Biochemist: The target is a tetratricopeptide repeat protein, possibly just one domain of it, with this sequence: MRYEEFLSRYKDAYGAWELGTGDPRTALTALAELVPQIDDPDRQQTAIFLLGEWEAELSPETQERMSRASAVVADAQGASGSTEERIEQAEAAMRQVTAIAQETTDESEQYTLLALNEPLALLVDSWRAEP

The starting design is a 72-residue minibinder: MTEEERALREFIAEVAEAFRRGELSPRDALEALIDESFDRGLTLSTMLELAVEVAEEVGSDGLRRFFRPRLR

The two are predicted to dock like this:
Amino acid sequence: MRYEEFLSRYKDAYGAWELGTGDPRTALTALAELVPQIDDPDRQQTAIFLLGEWEAELSPETQERMSRASAVVADAQGASGSTEERIEQAEAAMRQVTAIAQETTDESEQYTLLALNEPLALLVDSWRAEP
Amino acid sequence: MTEEERALREFIAEVAEAFRRGELSPRDALEALIDESFDRGLTLSTMLELAVEVAEEVGSDGLRRFFRPRLR
Repeated sequence: MRYEEFLSRYKDAYGAWELGTGDPRTALTALAELVPQIDDPDRQQTAIFLLGEWEAELSPETQERMSRASAVVADAQGASGSTEERIEQAEAAMRQVTAIAQETTDESEQYTLLALNEPLALLVDSWRAEP
Repeated sequence: MTEEERALREFIAEVAEAFRRGELSPRDALEALIDESFDRGLTLSTMLELAVEVAEEVGSDGLRRFFRPRLR
């Protein structure tokens, strides 16, 4: 099997899950059966990596943390008020995301959650540099 | 070879910048790098090593920490 065929099926299934359709556990099982059929060993390892990352995202605890952290970031990005008030809201949101990240001991999950602070940190820097 | 490496580093920097602007999720950034590694014939490990380096160069500690655990 060519890797691009595997990747197309992976993206279709992952995209369906993002849209709230399909059964991700059934899709992961079916995709895992395709991995040994991939012609290139390096691409087999990439496929294993992709499926592992998706399976980790299916943990109910991970989904709940990501949902809370994403909502905190979105609220701060939509905040109104003076520049100073928006900075305060963004910095408070970053502290909340950091606290959510500290709820898990899984390093990959922790740093995925903390990465959500990047857009807020950039906004704060931009707002502080305004004349 | 150097020209190819420069072009790849520029691509990674563009992905990092789009993520920092909130245009890409962490997952979308990772998938963009995986797709590019395939198009360029690179192993995932090589691509992620470069991504950590570029994240350091653009000053994104968050992205560096995001990519680094995935080098395994």

How does it sit?

Structural biologist: Every structure and outcome here is a computer prediction, with no binding measured experimentally. The binder lies across a helical face of the target. Its helix 2 runs past the target's Tyr3, Tyr10, Tyr14 and Phe49, while its helices 1 and 4 meet the target's stretch from Glu107 to Leu122. The starting design is our best design so far, and each step is made from and compared with whichever holds that place.

Biochemist: What does Arg70→His do?

Structural biologist: Arg70, in the binder's helix 4, lies against the target's Phe49 and Glu53, forming a salt bridge with Glu53 and a hydrogen bond to Thr112. The swap is predicted to be very damaging. Histidine keeps only the Phe49 contact, probably because it is shorter and mostly uncharged.

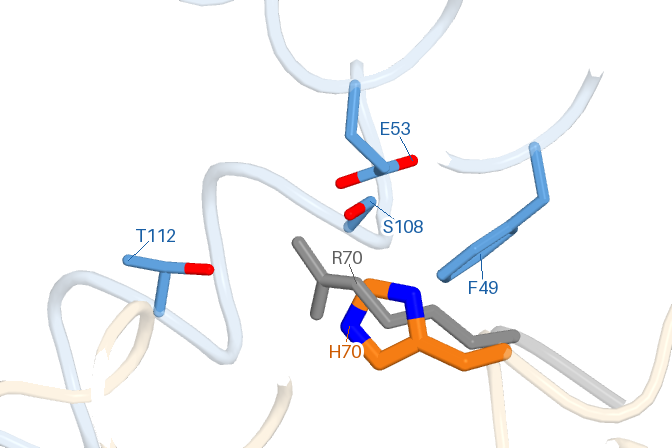
Arg70→His near the target's Phe49, Glu53 and Thr112, with the old side chain gray, the new one orange and target residues blue. Throughout, dashed lines are the polar contacts of just the one model drawn; some don't hold up in repeat predictions, and the text doesn't count them.

Biochemist: And Arg20→His, in helix 1?

Structural biologist: This arginine pairs with the target's Glu118 and rests on Leu122. The variant ranks lower. Histidine touches Glu118 but has neither the salt bridge nor the Leu122 contact, suggesting that charge and reach are useful here.

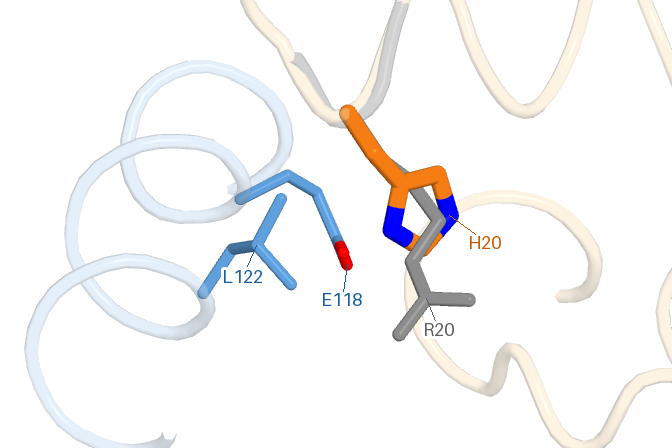
Arg20→His with the target's Glu118 and Leu122.

Biochemist: What about Leu63→Tyr/Arg70→Leu?

Structural biologist: Leu63, also in helix 4, only grazes the target's Glu118, while Arg70 has its Phe49, Glu53 and Thr112 contacts. The pair comes out far behind in the prediction. Tyr63 finds no stable partner, Leu70 retains only Phe49, and the binder's Pro26 leaves the target's Leu116. Losing the salt bridge may contribute, but the swaps cannot be separated.

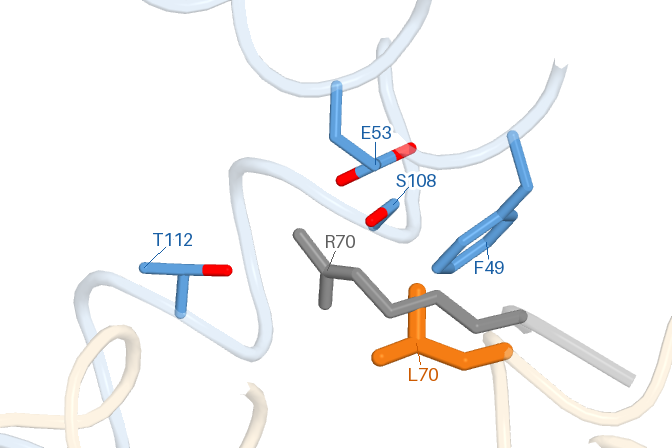
Arg70→Leu with the target's Phe49, Glu53 and Thr112.

Biochemist: How does Asp35→Asn fare?

Structural biologist: Asp35, in helix 2, makes a salt bridge with the target's Lys11. The step is a predicted loss. Asparagine merely brushes the target's Leu7 and Lys11. Since it is nearly the same shape as aspartate, the missing charge is the likely cause.

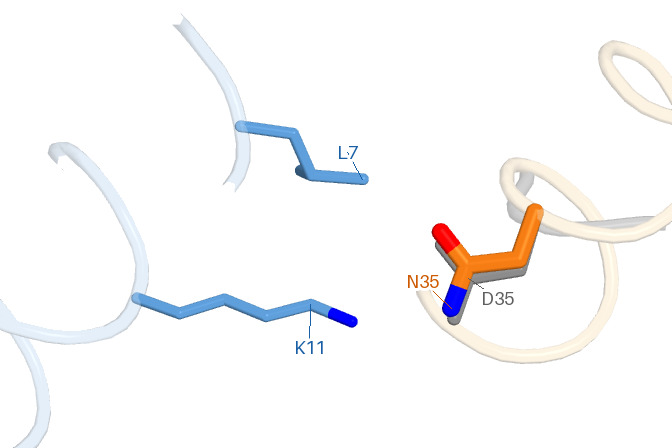
Asp35→Asn with the target's Leu7 and Lys11.

Biochemist: What happens with Leu44→Tyr?

Structural biologist: Leu44, in helix 3, sits against the target's Phe49. The variant ranks far lower. Tyrosine still meets Phe49, but the binder's Ile34 no longer does. The larger ring may disrupt the hydrophobic side chains gathered there.

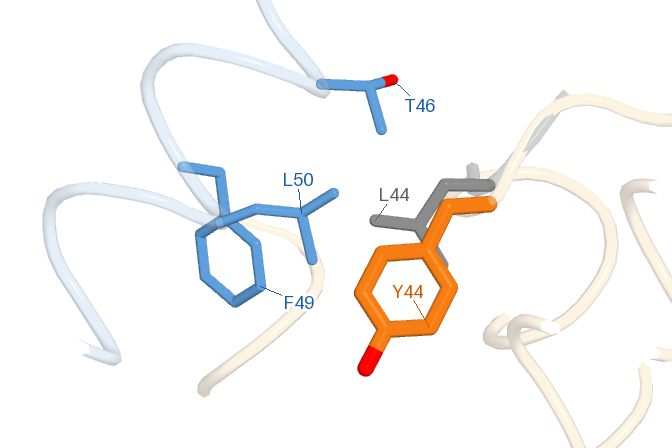
Leu44→Tyr with the target's Thr46, Phe49 and Leu50, the old binder laid onto the new pose.

Biochemist: And Arg70→Gln?

Structural biologist: The starting point is again arginine's contacts with the target's Phe49, Glu53 and Thr112. This is a large predicted loss. Glutamine touches only Phe49, so a neutral polar side chain seems unable to replace the long, charged one.

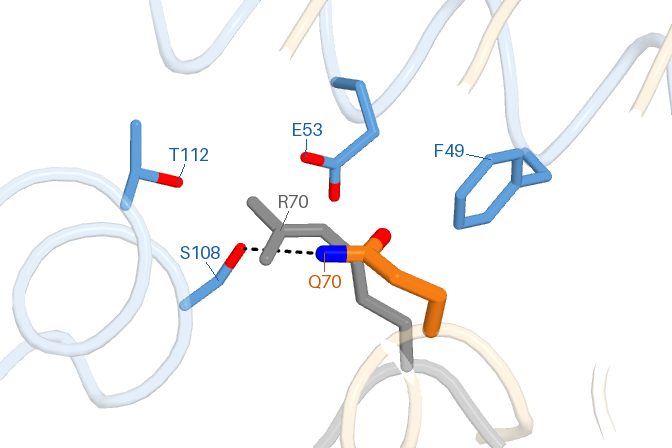
Arg70→Gln with the target's Phe49, Glu53 and Thr112.

Biochemist: What comes of Arg65→Val/Arg70→Tyr?

Structural biologist: Arg65, in helix 4, leans on the target's Tyr111, and Arg70 links Phe49, Glu53 and Thr112. Together the swaps are predicted to be highly damaging. Neither new residue keeps a steady hold on the target. The binder's Arg68 takes up Tyr111, but its Pro26, Leu44 and Phe66 lose the target's Leu116, Phe49 and Thr112, respectively. That suggests a broad shift, which cannot be assigned to either swap.

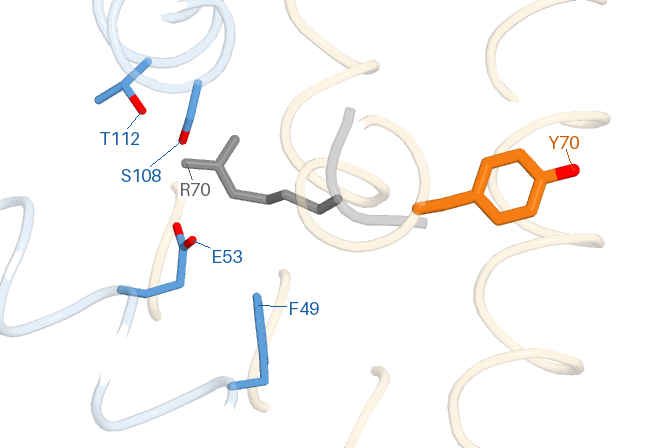
Arg70→Tyr with the target's Phe49, Glu53 and Thr112.

Biochemist: How about Thr43→Ile/Arg65→Lys?

Structural biologist: Thr43, in a binder loop, contacts the target's Asp42, and Arg65 contacts its Tyr111. The combination ranks much lower. The prediction cannot place the binder reliably, so there are no new contacts to explain the result.

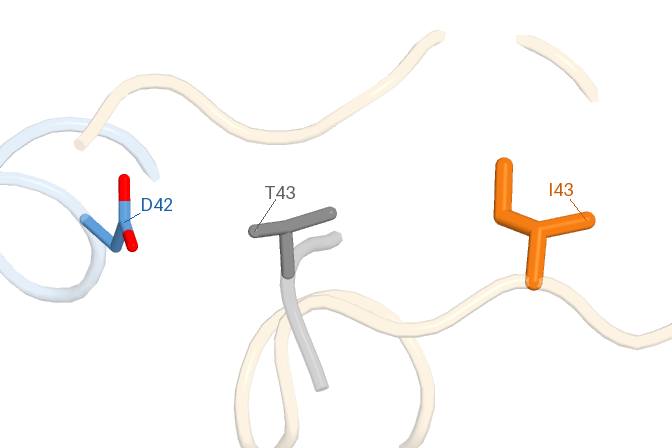
Thr43→Ile with the target's Asp42, the variant laid onto the earlier design's pose.

Biochemist: And Arg27→Asn/Arg70→Leu?

Structural biologist: Arg27, in helix 2, hydrogen-bonds to the target's Tyr10, lies on Tyr14 and pairs with Glu57, while Arg70 pairs with Glu53. The variant falls far behind in the prediction, and its position on the target is uncertain. Removing positive charge opposite these glutamates is a plausible cause, though Arg27's own share is unknown.

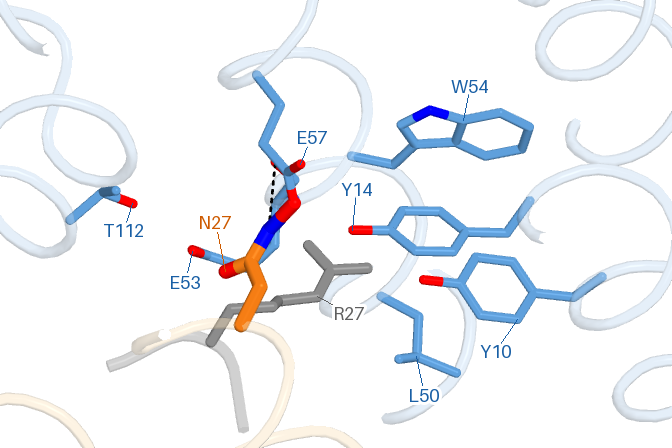
Arg27→Asn with target residues including Tyr10, Tyr14 and Glu57.

Biochemist: What does Pro26→Ile do?

Structural biologist: Pro26, in helix 2, touches the target's Leu116. The swap is predicted to be advantageous, giving a new best design so far. Isoleucine rests on the target's Ala115 instead, and the binder's Arg20 adds packing against Glu118. A larger hydrophobic side chain may seat this region better.

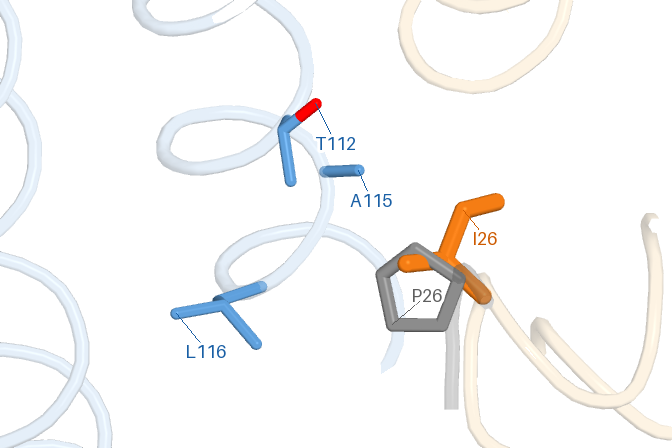
Pro26→Ile with the target's Thr112, Ala115 and Leu116.

Biochemist: With Ile26 in place, what about Phe38→Tyr?

Structural biologist: Phe38, in helix 2, nestles against the target's Tyr3, Glu4 and Arg43. The swap is predicted to be tolerated, ranking about level, and is not carried forward. Tyrosine keeps those contacts and adds a hydrogen bond to Glu4, which may only repay the cost of displacing water.

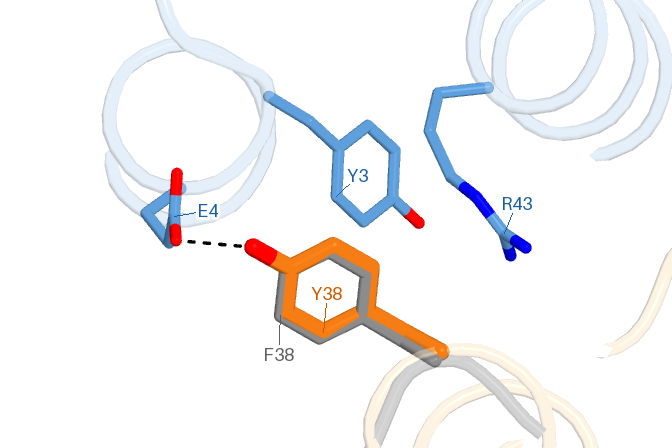
Phe38→Tyr with the target's Tyr3, Glu4 and Arg43.

Biochemist: How does Leu44→Phe/Ser60→Asn fare?

Structural biologist: Leu44 meets the target's Phe49, and Ser60, in a loop, hydrogen-bonds to its Glu118. The result is a large predicted loss. Phe44 keeps Phe49 and gains a backbone hydrogen bond with the target's Asp42, but Asn60 hardly reaches Glu118. The binder's Arg20 also loses Glu118, and its Arg70 loses the bond to Thr112. Either a bulky ring at 44 or a disturbed Glu118 network could be responsible.

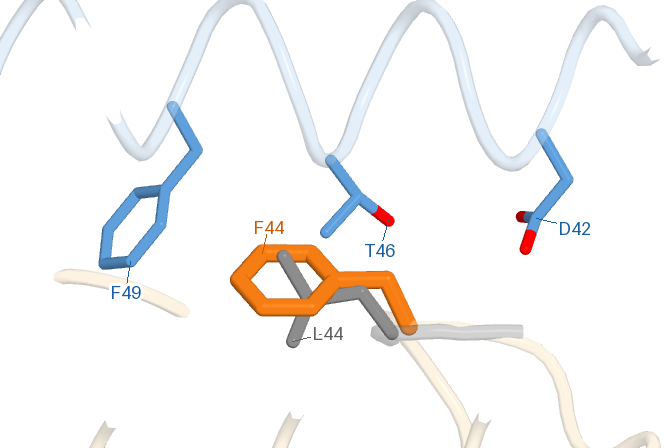
Leu44→Phe with the target's Asp42, Thr46 and Phe49.

Biochemist: And Arg21→Val?

Structural biologist: Arg21, in helix 1, only skims the target's Leu122. The variant ranks far lower. Valine skims it too, so the contacts do not explain the drop.

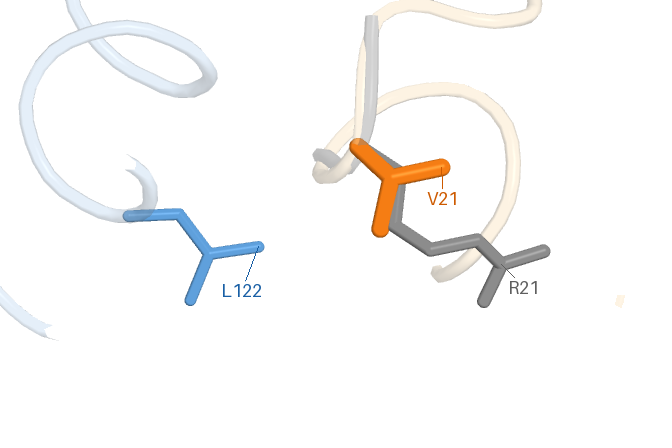
Arg21→Val with the target's Leu122.

Biochemist: What about Arg21→Phe?

Structural biologist: It replaces the same arginine, with its faint contact to the target's Leu122. This one comes out ahead in the prediction and joins Ile26 in the best design so far. Phenylalanine lightly touches the target's Pro119 and Leu122. Given valine's result, hydrophobicity alone is not the reason. Size or a better fit to the helix might matter, but such faint contacts settle little.

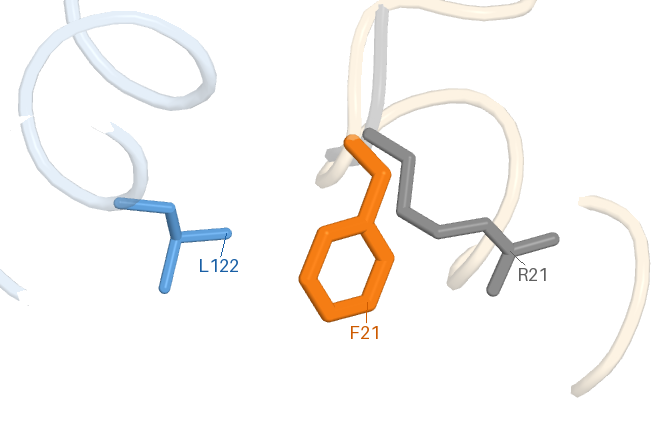
Arg21→Phe with the target's Leu122.

Biochemist: What happens with Phe19→Tyr/Glu31→His?

Structural biologist: Phe19, in helix 1, lies on the target's Ala115 and Glu118, while Glu31, in helix 2, just brushes its Tyr10 and Tyr14. The pair is a predicted gain, and both are carried forward. Tyr19 keeps the old contacts, adds Pro119 and hydrogen-bonds to the backbone of Ala115. His31 lies against both target tyrosines and hydrogen-bonds to Tyr10.

The binder's Arg27 leaves those tyrosines, gaining a salt bridge with the target's Glu53 and packing against Glu57. Less favorably, the binder's Asp28 nears the like-charged target Glu18, and Arg70 loses its bond to Thr112. Rings that both pack and hydrogen-bond may explain the gain, but neither swap can be credited alone.

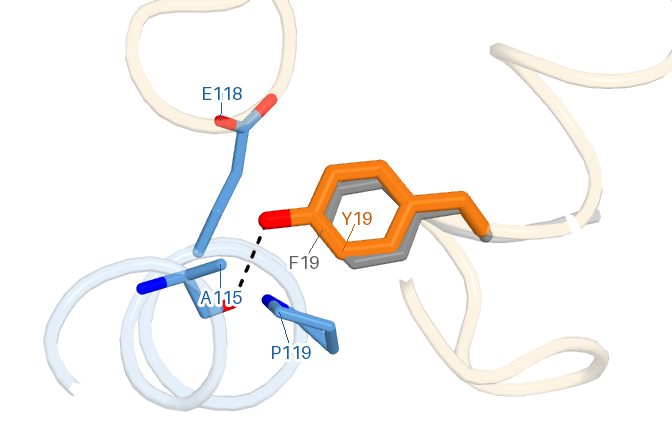
Phe19→Tyr with the target's Ala115, Glu118 and Pro119.

Biochemist: And Arg70→Ile?

Structural biologist: Arg70 now rests on the target's Phe49 and Glu53, still salt-bridged to the latter. The swap is predicted to be severely damaging and is dropped. No dependable binding arrangement emerges, which fits a need for a long, positive side chain here.

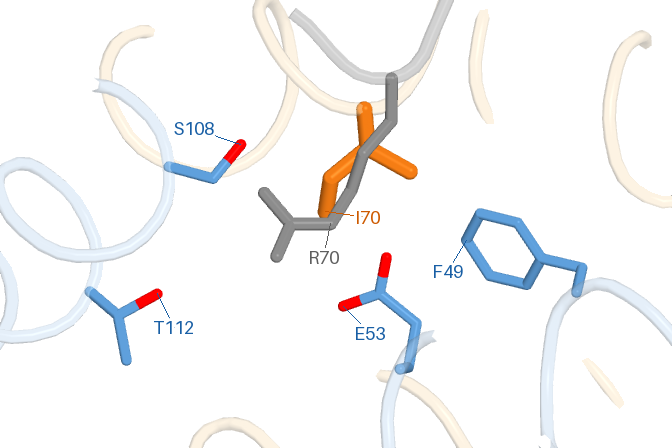
Arg70→Ile with the target's Phe49, Glu53 and Thr112, the variant laid onto the earlier design's pose.

Biochemist: Which design is best overall?

Structural biologist: The one carrying Phe19→Tyr/Arg21→Phe/Pro26→Ile/Glu31→His, which ranks far higher than the start and has a confidently predicted interface: MTEEERALREFIAEVAEAYRFGELSIRDALHALIDESFDRGLTLSTMLELAVEVAEEVGSDGLRRFFRPRLR

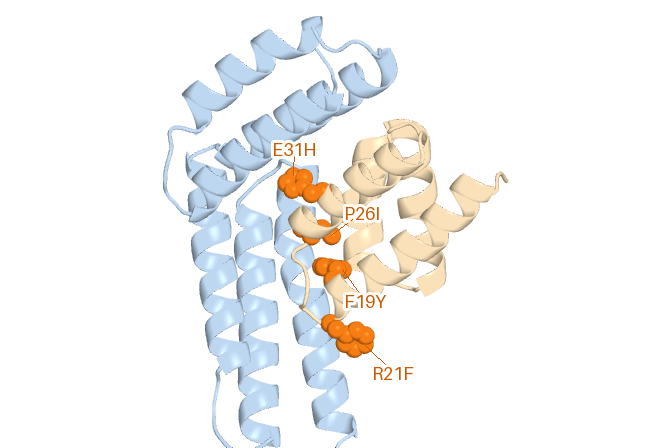
The whole final complex, with the target pale blue, the binder pale orange and side chains that differ from the start as orange spheres.

Biochemist: So what does this target want from a binder?

Structural biologist: The predictions favor a hydrophobic center surrounded by matched charges. The binder's Leu30, Ile34 and Leu44 gather on the target's Phe49, and either phenylalanine or tyrosine at 38 covers the target's Tyr3, Glu4 and Arg43. Binder Arg70 pairs with target Glu53, Arg20 with Glu118, and Asp35 with Lys11. On less direct evidence, it is worth keeping binder Arg27 by target Glu53 and Glu57, Ser60 by Glu118, and Arg65 on Tyr111.

They also favor isoleucine at binder position 26, against the target's Ala115, and phenylalanine at 21. Tyr19 and His31 are favored as a pair, offering polar rings to the target's Ala115 backbone and Tyr10.

The predictions argue against valine at 21, aromatic rings at 44 and neutralizing the charges at 20 and 35. Most consistently, they argue against replacing Arg70, since every variant without it ranks far lower.